# Nanobody substitutions against a gamma-butyrobetaine hydroxylase-like domain

The target is a gamma-butyrobetaine hydroxylase-like N-terminal domain-containing protein from Planctomycetia.

Target sequence: MALSLDRIEGTTMTPSAINRHDDIKQLQVVWPDGLDVMVSYRQVRLECHCAHCVDEWTGKPLLDPDTVPLDVAIEKLELRGNYAIKISWTDGHDTGLYTWTRLAEITRNDDSSTI

Starting nanobody, numbered sequentially along the chain: QVQLVESGGGPVEAGGSLRLSCAASGRTDYILEMAWFRQAPGKEREFLSVLDWGDGSTSIADSVKGRFTMSRDPAKITVYLQMNGLKPEDTAVYYCAANRFKVSDDGGTIKRKWDWGQGTQVTVSS

A model of the two together, with the target as the first chain:
């Protein structure tokens, strides 16, 4: 019975499911505590922390939000080990690695009600 | 796919102890969690314990808390269920399970998938 998986809250947080909704351009992330979050592809793209988007030594943003199309979408979604997904975007950006910690930062904060 | 083999079941008198083992093989590099369940005759399968393979932390169902303990040997890719103070109502088939991520054929869904062992019988007599 999968109901007991809710009891592992408070350990390393790993998603229960990640689903593409290409028709509405949203990524769904389901967490073991029952949280089920829809986040827009554009928001996820803008939150990329790869070395092309954020200076890895200073933390300074390198990505200009105006270069990201309003209709940006996922070209390919890949699982990387047990720790992350990699997303290839329709704007040609394909270096985006999102760890479970990064996905939690994007999806689990209380102000993620933005559209 | 993960293959799971349980062992250590058998008859035991009430008040006694047993230690169940579950050895994993196959795609074990991708295991997220391992768990113990049991199923008594005529009842639904009951969750007992889960272990996070990354950090070794465990959670135990309230129904067996204080009597059952889960542990692992990471070198053997094996989990254990130590069962103390056994009661006739603990009589069941005990199942080991492991999950890993599965990606759908179209790449649109990533979700956890459980693989199951064949089970080992525990029979507790008065």

All structures and changes in binding here come from computation, not measurement.

## CDR1 and its companion loops

Trial 1. In the starting nanobody, L32 rests against target N82, while S59 and N99 have no stable contacts. How is predicted binding affected by L32F/S59N/N99I?

Result: Very negatively. No reliable binding pose emerges, so the cause is unclear. The starting design remains the current lead.

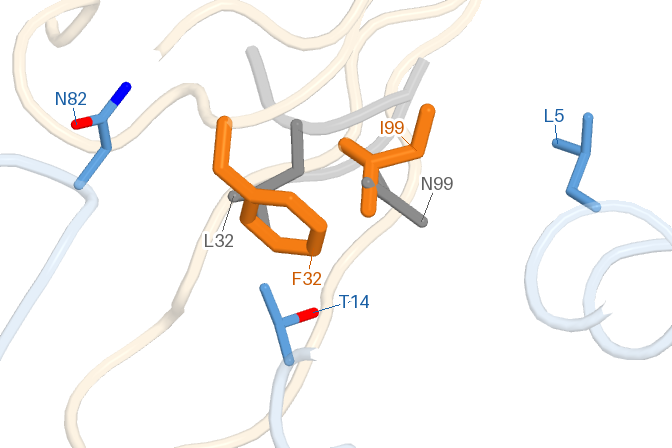
L32F/N99I near target L5, T14 and N82, with old side chains gray, new ones orange and target residues blue. Each close-up shows one of several predicted models, with close polar atoms joined by dashes; a bond that most other predictions lack is treated as absent in the text.

Trial 2. Binder I31 forms a backbone hydrogen bond to target N82, which L32 also touches. I110 pairs backbones with target I18 and lies against target L77 and L79. Is I31M/L32G/I110Y a predicted upgrade over the current lead?

Result: No, it's a steep downgrade, with no dependable placement. Tyrosine may be too bulky at 110, though glycine also removes a contacting side chain.

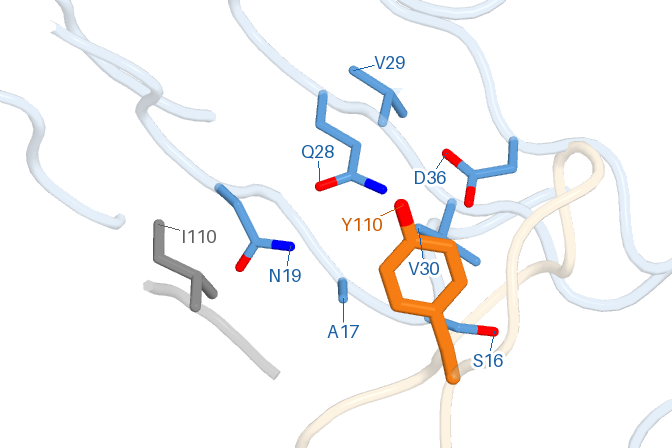
I110Y laid onto the earlier design's pose, near target S16, A17 and N19.

Trial 3. Binder L32 touches target N82, and V50 grazes target I8. Is predicted binding preserved in the L32A/V50A variant?

Result: No, it's greatly reduced, and the pose is uncertain. Both side chains shrink, which could cost packing or loop support.

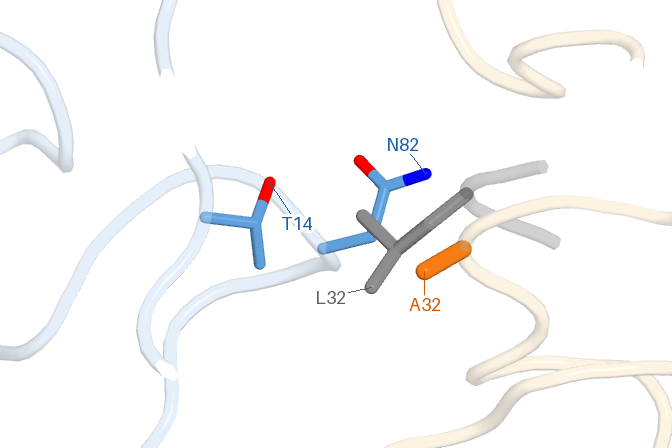
L32A near target T14 and N82.

## CDR3 and the target's strands

Trial 4. Binder Y30 has a backbone hydrogen bond to target N82, and G107 skims target R20 and L77. R112 hydrogen-bonds to the backbone of target T14, P15 and S16. What does Y30F/G107N/R112L do to predicted binding?

Result: It weakens binding sharply, leaving no trustworthy pose. Leucine cannot supply arginine's side-chain hydrogen bonds, one possible cause.

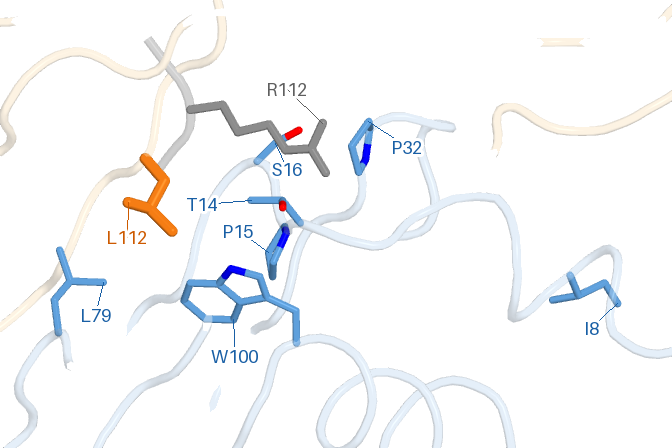
R112L near target T14, P15 and S16.

Trial 5. Binder I31 bonds through its backbone to target N82, and F101 nestles against target T14, L79 and W100. What is I31R/F101W likely to do to binding?

Result: Likely diminish it greatly. The nanobody cannot be placed reliably. Tryptophan may overfill the site, but its effect is inseparable from that of I31R.

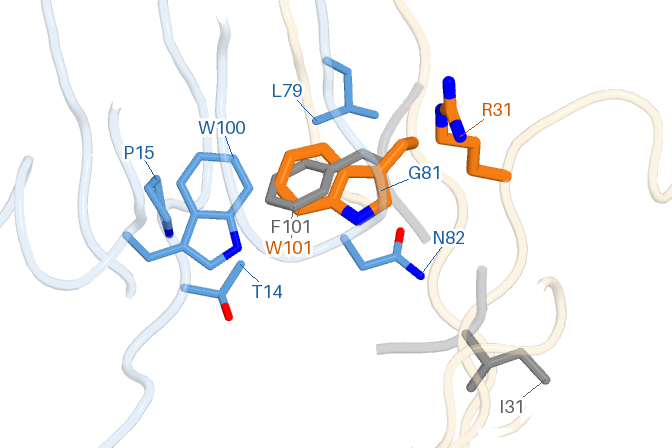
I31R/F101W near target T14, L79, N82 and W100.

Trial 6. Binder V103 touches target L79, and R112 holds the backbone of target T14 to S16. After V103G/R112Y, is the binder predicted to attach better?

Result: No, far less well, and without a clear pose. Losing either valine's hydrophobic contact or arginine's hydrogen bonds could explain it.

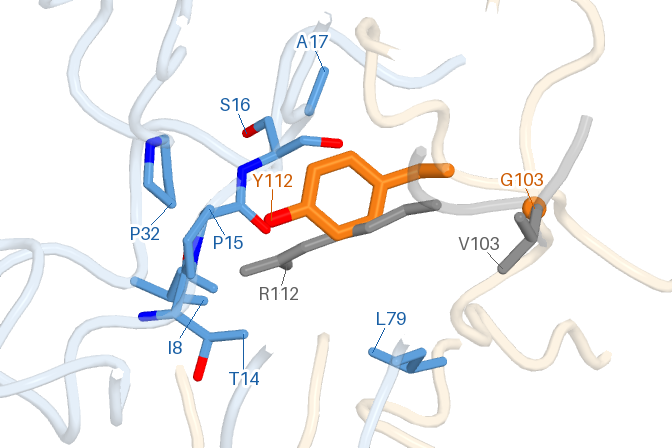
V103G/R112Y laid onto the earlier design's pose, near target T14, P15, S16 and L79.

Trial 7. Binder V50 brushes target I8, and G107 brushes target R20 and L77. How is predicted binding affected by V50I/G107L?

Result: Very negatively, with the pose unresolved. Such faint contacts hardly explain this, though CDR3 may need glycine's flexibility at 107.

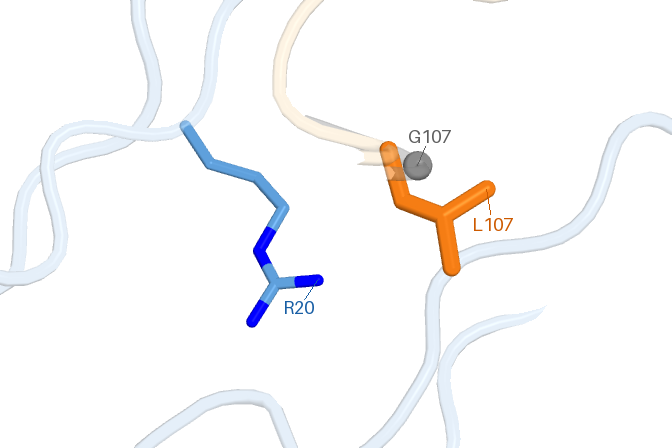
G107L near target R20.

Trial 8. Binder F101 sits against target T14, L79 and W100, while G108 pairs backbones with target R20. Is F101L/G108Q a predicted upgrade over the current lead?

Result: Yes, it's an upgrade, and becomes the current lead. L101 keeps the same partners, while Q108 retains the backbone bond and adds packing against target R20. Binder G107 gains a backbone hydrogen bond to that residue, although K111 leaves target A17. A closer hold on target R20 or a better fit at 101 may be responsible.

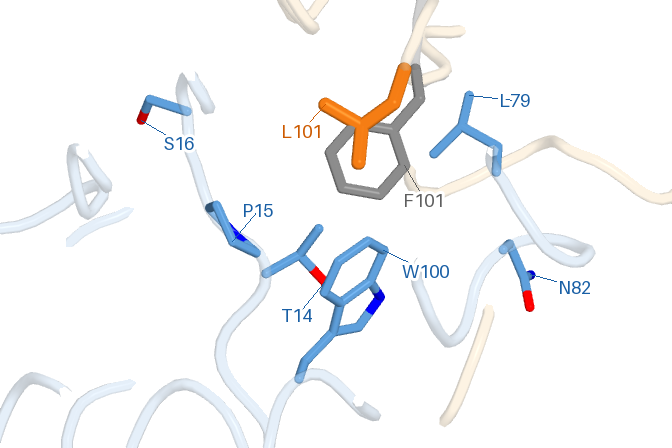
F101L near target T14, L79 and W100.

Trial 9. Binder T58 has no regular partner, and T109 touches target N19. I110 pairs with target I18 and contacts target L77 and L79. Is predicted binding preserved in the T58R/T109A/I110L variant?

Result: No, it's reduced, and the pose shifts. R58 finds no partner, and A109 only grazes target I18 and N19. L110 keeps its backbone bond and lies against target I18, L79 and W100, but leaves target L77. The shapes of threonine and isoleucine may suit this strand better.

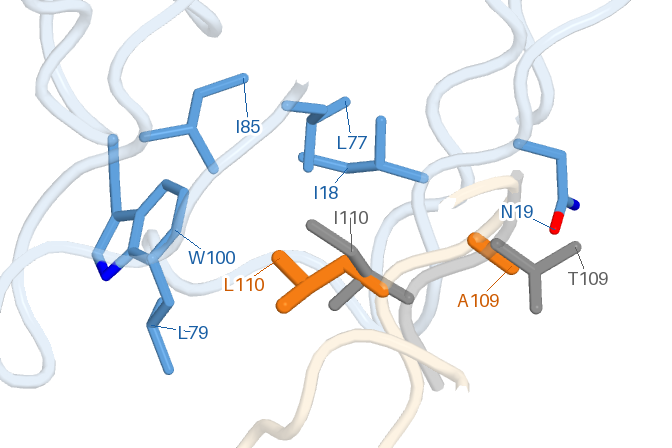
T109A/I110L near target I18, N19, L77, L79 and W100.

Trial 10. Binder I31 bonds to target N82, S57 has no lasting contact, and R112 bonds along target T14 to S16. What does I31L/S57E/R112W do to predicted binding?

Result: It weakens binding severely, and no credible pose appears. Tryptophan probably cannot reproduce arginine's bonding, although the other substitutions may contribute.

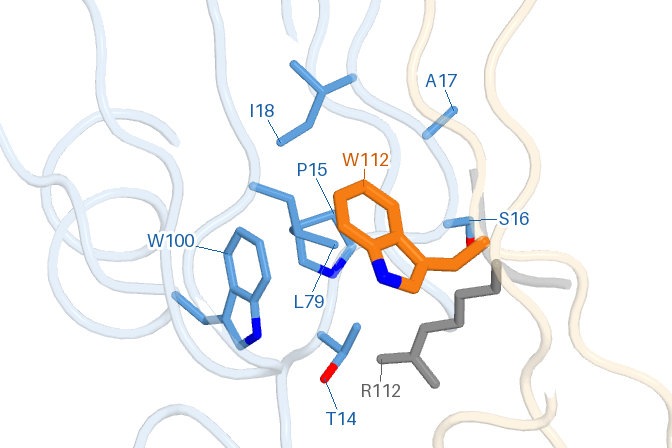
R112W near target T14, P15 and S16.

Trial 11. Binder K102 skims target L79, and R112 bonds to the backbone of target T14, P15 and S16. What is K102R/R112Q likely to do to binding?

Result: Likely diminish it. R102 has no consistent contact. Q112 keeps those hydrogen bonds and trades packing against target T14 for P15, while binder Y30 reaches target L79. These contacts do not clearly explain the decline, though arginine's length or charge may matter.

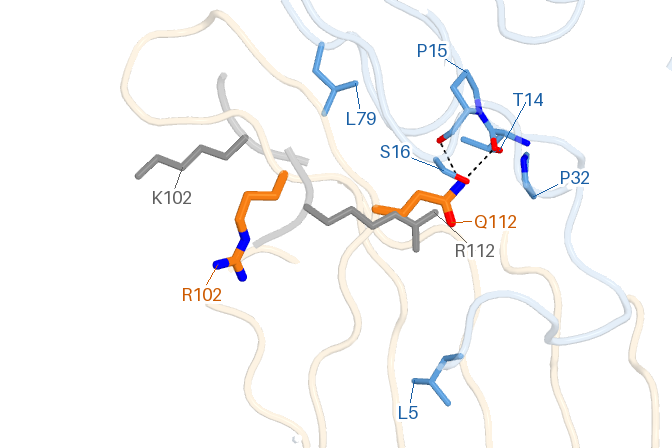
K102R/R112Q near target T14, P15, S16 and L79.

## The target's N-terminal loop and the L77–L79 patch

Trial 12. Binder D29 grazes target N82, E33 grazes target I8, and V103 contacts target L79. After D29S/E33F/V103L, is the binder predicted to attach better?

Result: Yes, it attaches better, making this the current lead. S29 pairs backbones with target N82, although binder L32 loses its contact there. F33 lies against target I8, E9 and T12, and L103 spans target L77 and L79. Broader nonpolar contact and the removal of a negative charge near target E9 plausibly help.

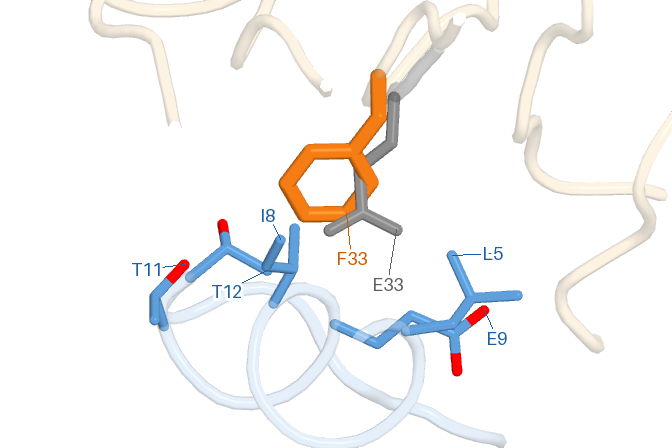
E33F near target I8, E9 and T12.

Trial 13. Binder V50 now rests on target I8. L101 contacts target T14, L79 and W100, and K102 brushes target L79. How is predicted binding affected by V50W/L101S/K102S?

Result: Very negatively. W50 leaves target I8 and merely skims target T11. S101 keeps only target L79, which S102 still brushes. Serine seems too small and polar at 101, and tryptophan may fit poorly at 50.

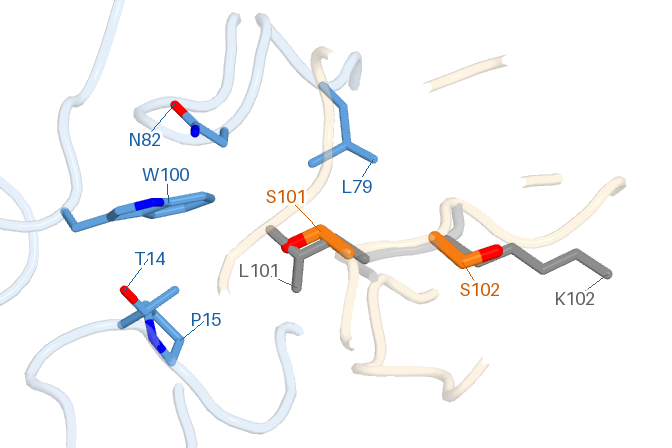
L101S/K102S near target T14, L79 and W100.

Trial 14. Binder Q108 pairs with and leans against target R20. R112 bonds to the backbone of target E9, T14 and P15 and touches target S16. Is Q108Y/R112T a predicted upgrade over the current lead?

Result: No, it's a downgrade. Y108 keeps target R20 and adds packing and a hydrogen bond with target D22, but T112 engages only target S16. The bonds lost at 112 probably outweigh the gain at 108.

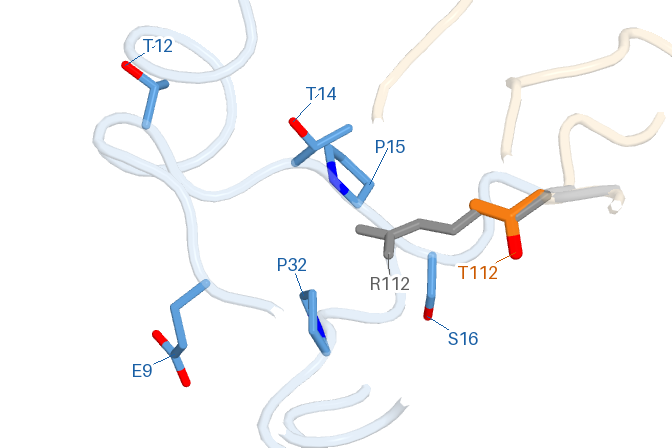
R112T near target E9, T14, P15 and S16.

Trial 15. Binder I31 has a backbone bond to target N82, and L103 covers target L77 and L79. Is predicted binding preserved in the I31S/L103M variant?

Result: No, it's reduced. S31 only grazes target N82, and binder S29 loses its bond there too. M103 touches target L77 and E78 but leaves L79. Isoleucine may help hold CDR1 in position for its backbone bonds.

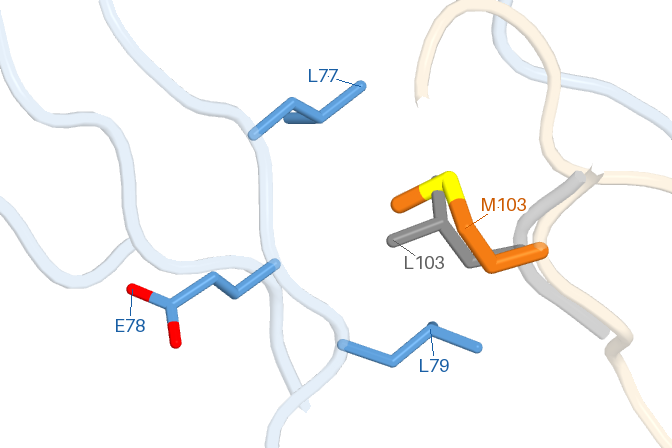
L103M near target L77, E78 and L79.

Trial 16. Binder L103 contacts target L77 and L79, and T109 hydrogen-bonds to target N19. What does L103F/T109V do to predicted binding?

Result: It weakens binding drastically, with no convincing pose. Valine resembles threonine in shape but lacks its hydrogen-bonding hydroxyl, and phenylalanine may crowd the leucine patch.

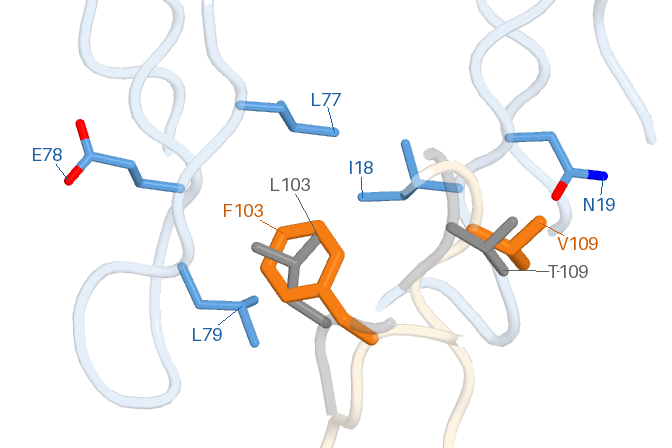
L103F/T109V near target N19, L77 and L79.

Trial 17. Binder D52 lightly touches target T12, and R100 has no persistent partner. What is D52R/R100H likely to do to binding?

Result: Likely enhance it, and this becomes the current lead. R52 lies along target I8 and hydrogen-bonds to the backbone of target I8 and E9, while H100 stays unengaged. Binder R112 gains a salt bridge with target E9 and W116 meets target M1, though L103 leaves target L79. A long, positive side chain probably suits this acidic loop better than aspartate, but R100H may also contribute.

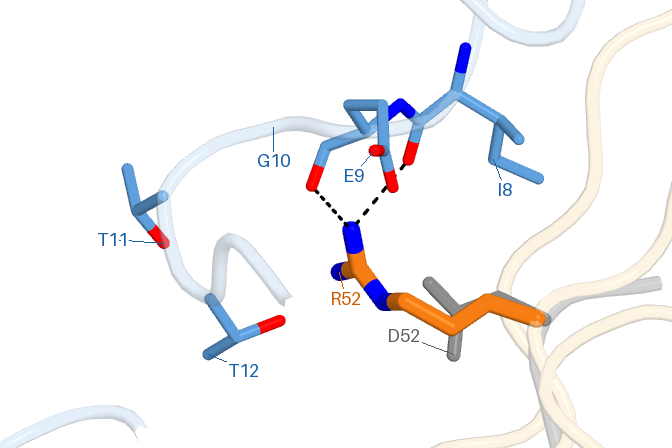
D52R near target I8, E9 and T12.

Trial 18. Binder Q108 pairs with and rests against target R20. R112 forms a salt bridge with target E9 and bonds along target T14 to S16. After Q108G/R112T, is the binder predicted to attach better?

Result: No, far less well. G108 keeps only its backbone bond, and T112 holds only target S16. Binder F33 and R52 also lose their contacts with target E9, while F47 and S59 pick up target R7. Arginine at 112 appears to help secure the neighboring loop, though the packing lost at 108 may matter too.

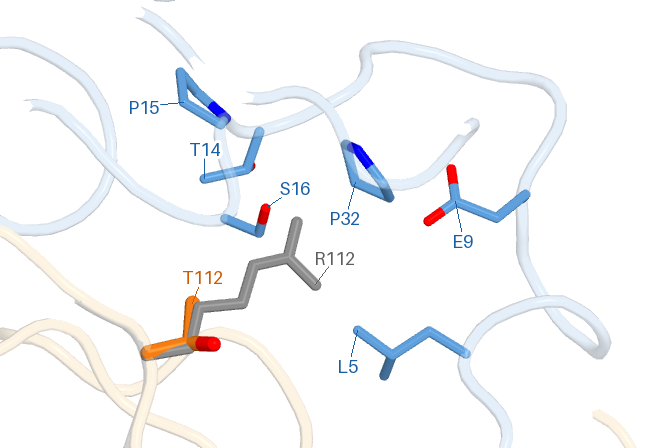
R112T near target E9, T14, P15 and S16.

## The whole interface

The best design comes from trial 17 and carries D29S/E33F/D52R/R100H/F101L/V103L/G108Q. It is predicted to bind far better than the start, with a confidently modelled interface.

Final sequence: QVQLVESGGGPVEAGGSLRLSCAASGRTSYILFMAWFRQAPGKEREFLSVLRWGDGSTSIADSVKGRFTMSRDPAKITVYLQMNGLKPEDTAVYYCAANHLKLSDDGQTIKRKWDWGQGTQVTVSS

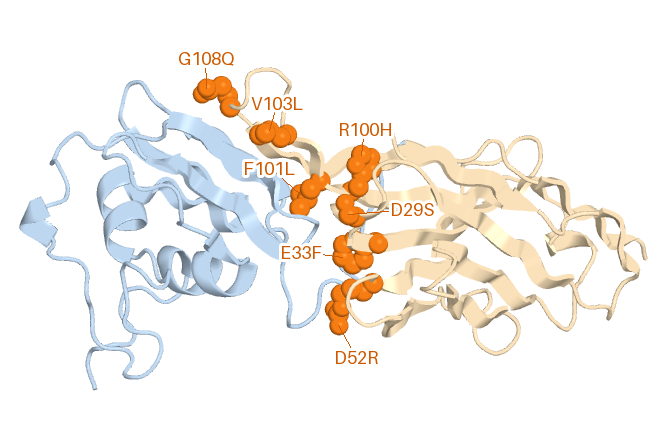
The final complex, with the target pale blue, the binder pale orange and side chains that differ from the start as orange spheres.

The predictions favor a CDR3 that pairs backbones with the target's S16–R20 strand through binder Q108, I110 and R112. Along it, they favor flexible glycine at 107, glutamine against target R20 and threonine's hydroxyl toward target N19. Arginine at 112 links the target's backbone to its E9 side chain, and every variant replacing it fares worse.

Against target L77, L79 and W100, they favor medium-sized aliphatic side chains: binder L101, L103 and I110. At the target's N-terminal loop, they favor aromatic F33, compact V50 and positive R52 around target I8 and E9, with W114 on target L5. In CDR1, S29 and I31 supply backbone bonds to target N82, and L32 rests alongside.

Because substitutions always come in groups, no single one is proven responsible. The patterns nonetheless argue against larger aromatics at binder positions 50, 101, 103 and 110, very small residues at 32, 101 and 103, acidic residues at 33 and 52, and replacing I31, G107, T109 or R112.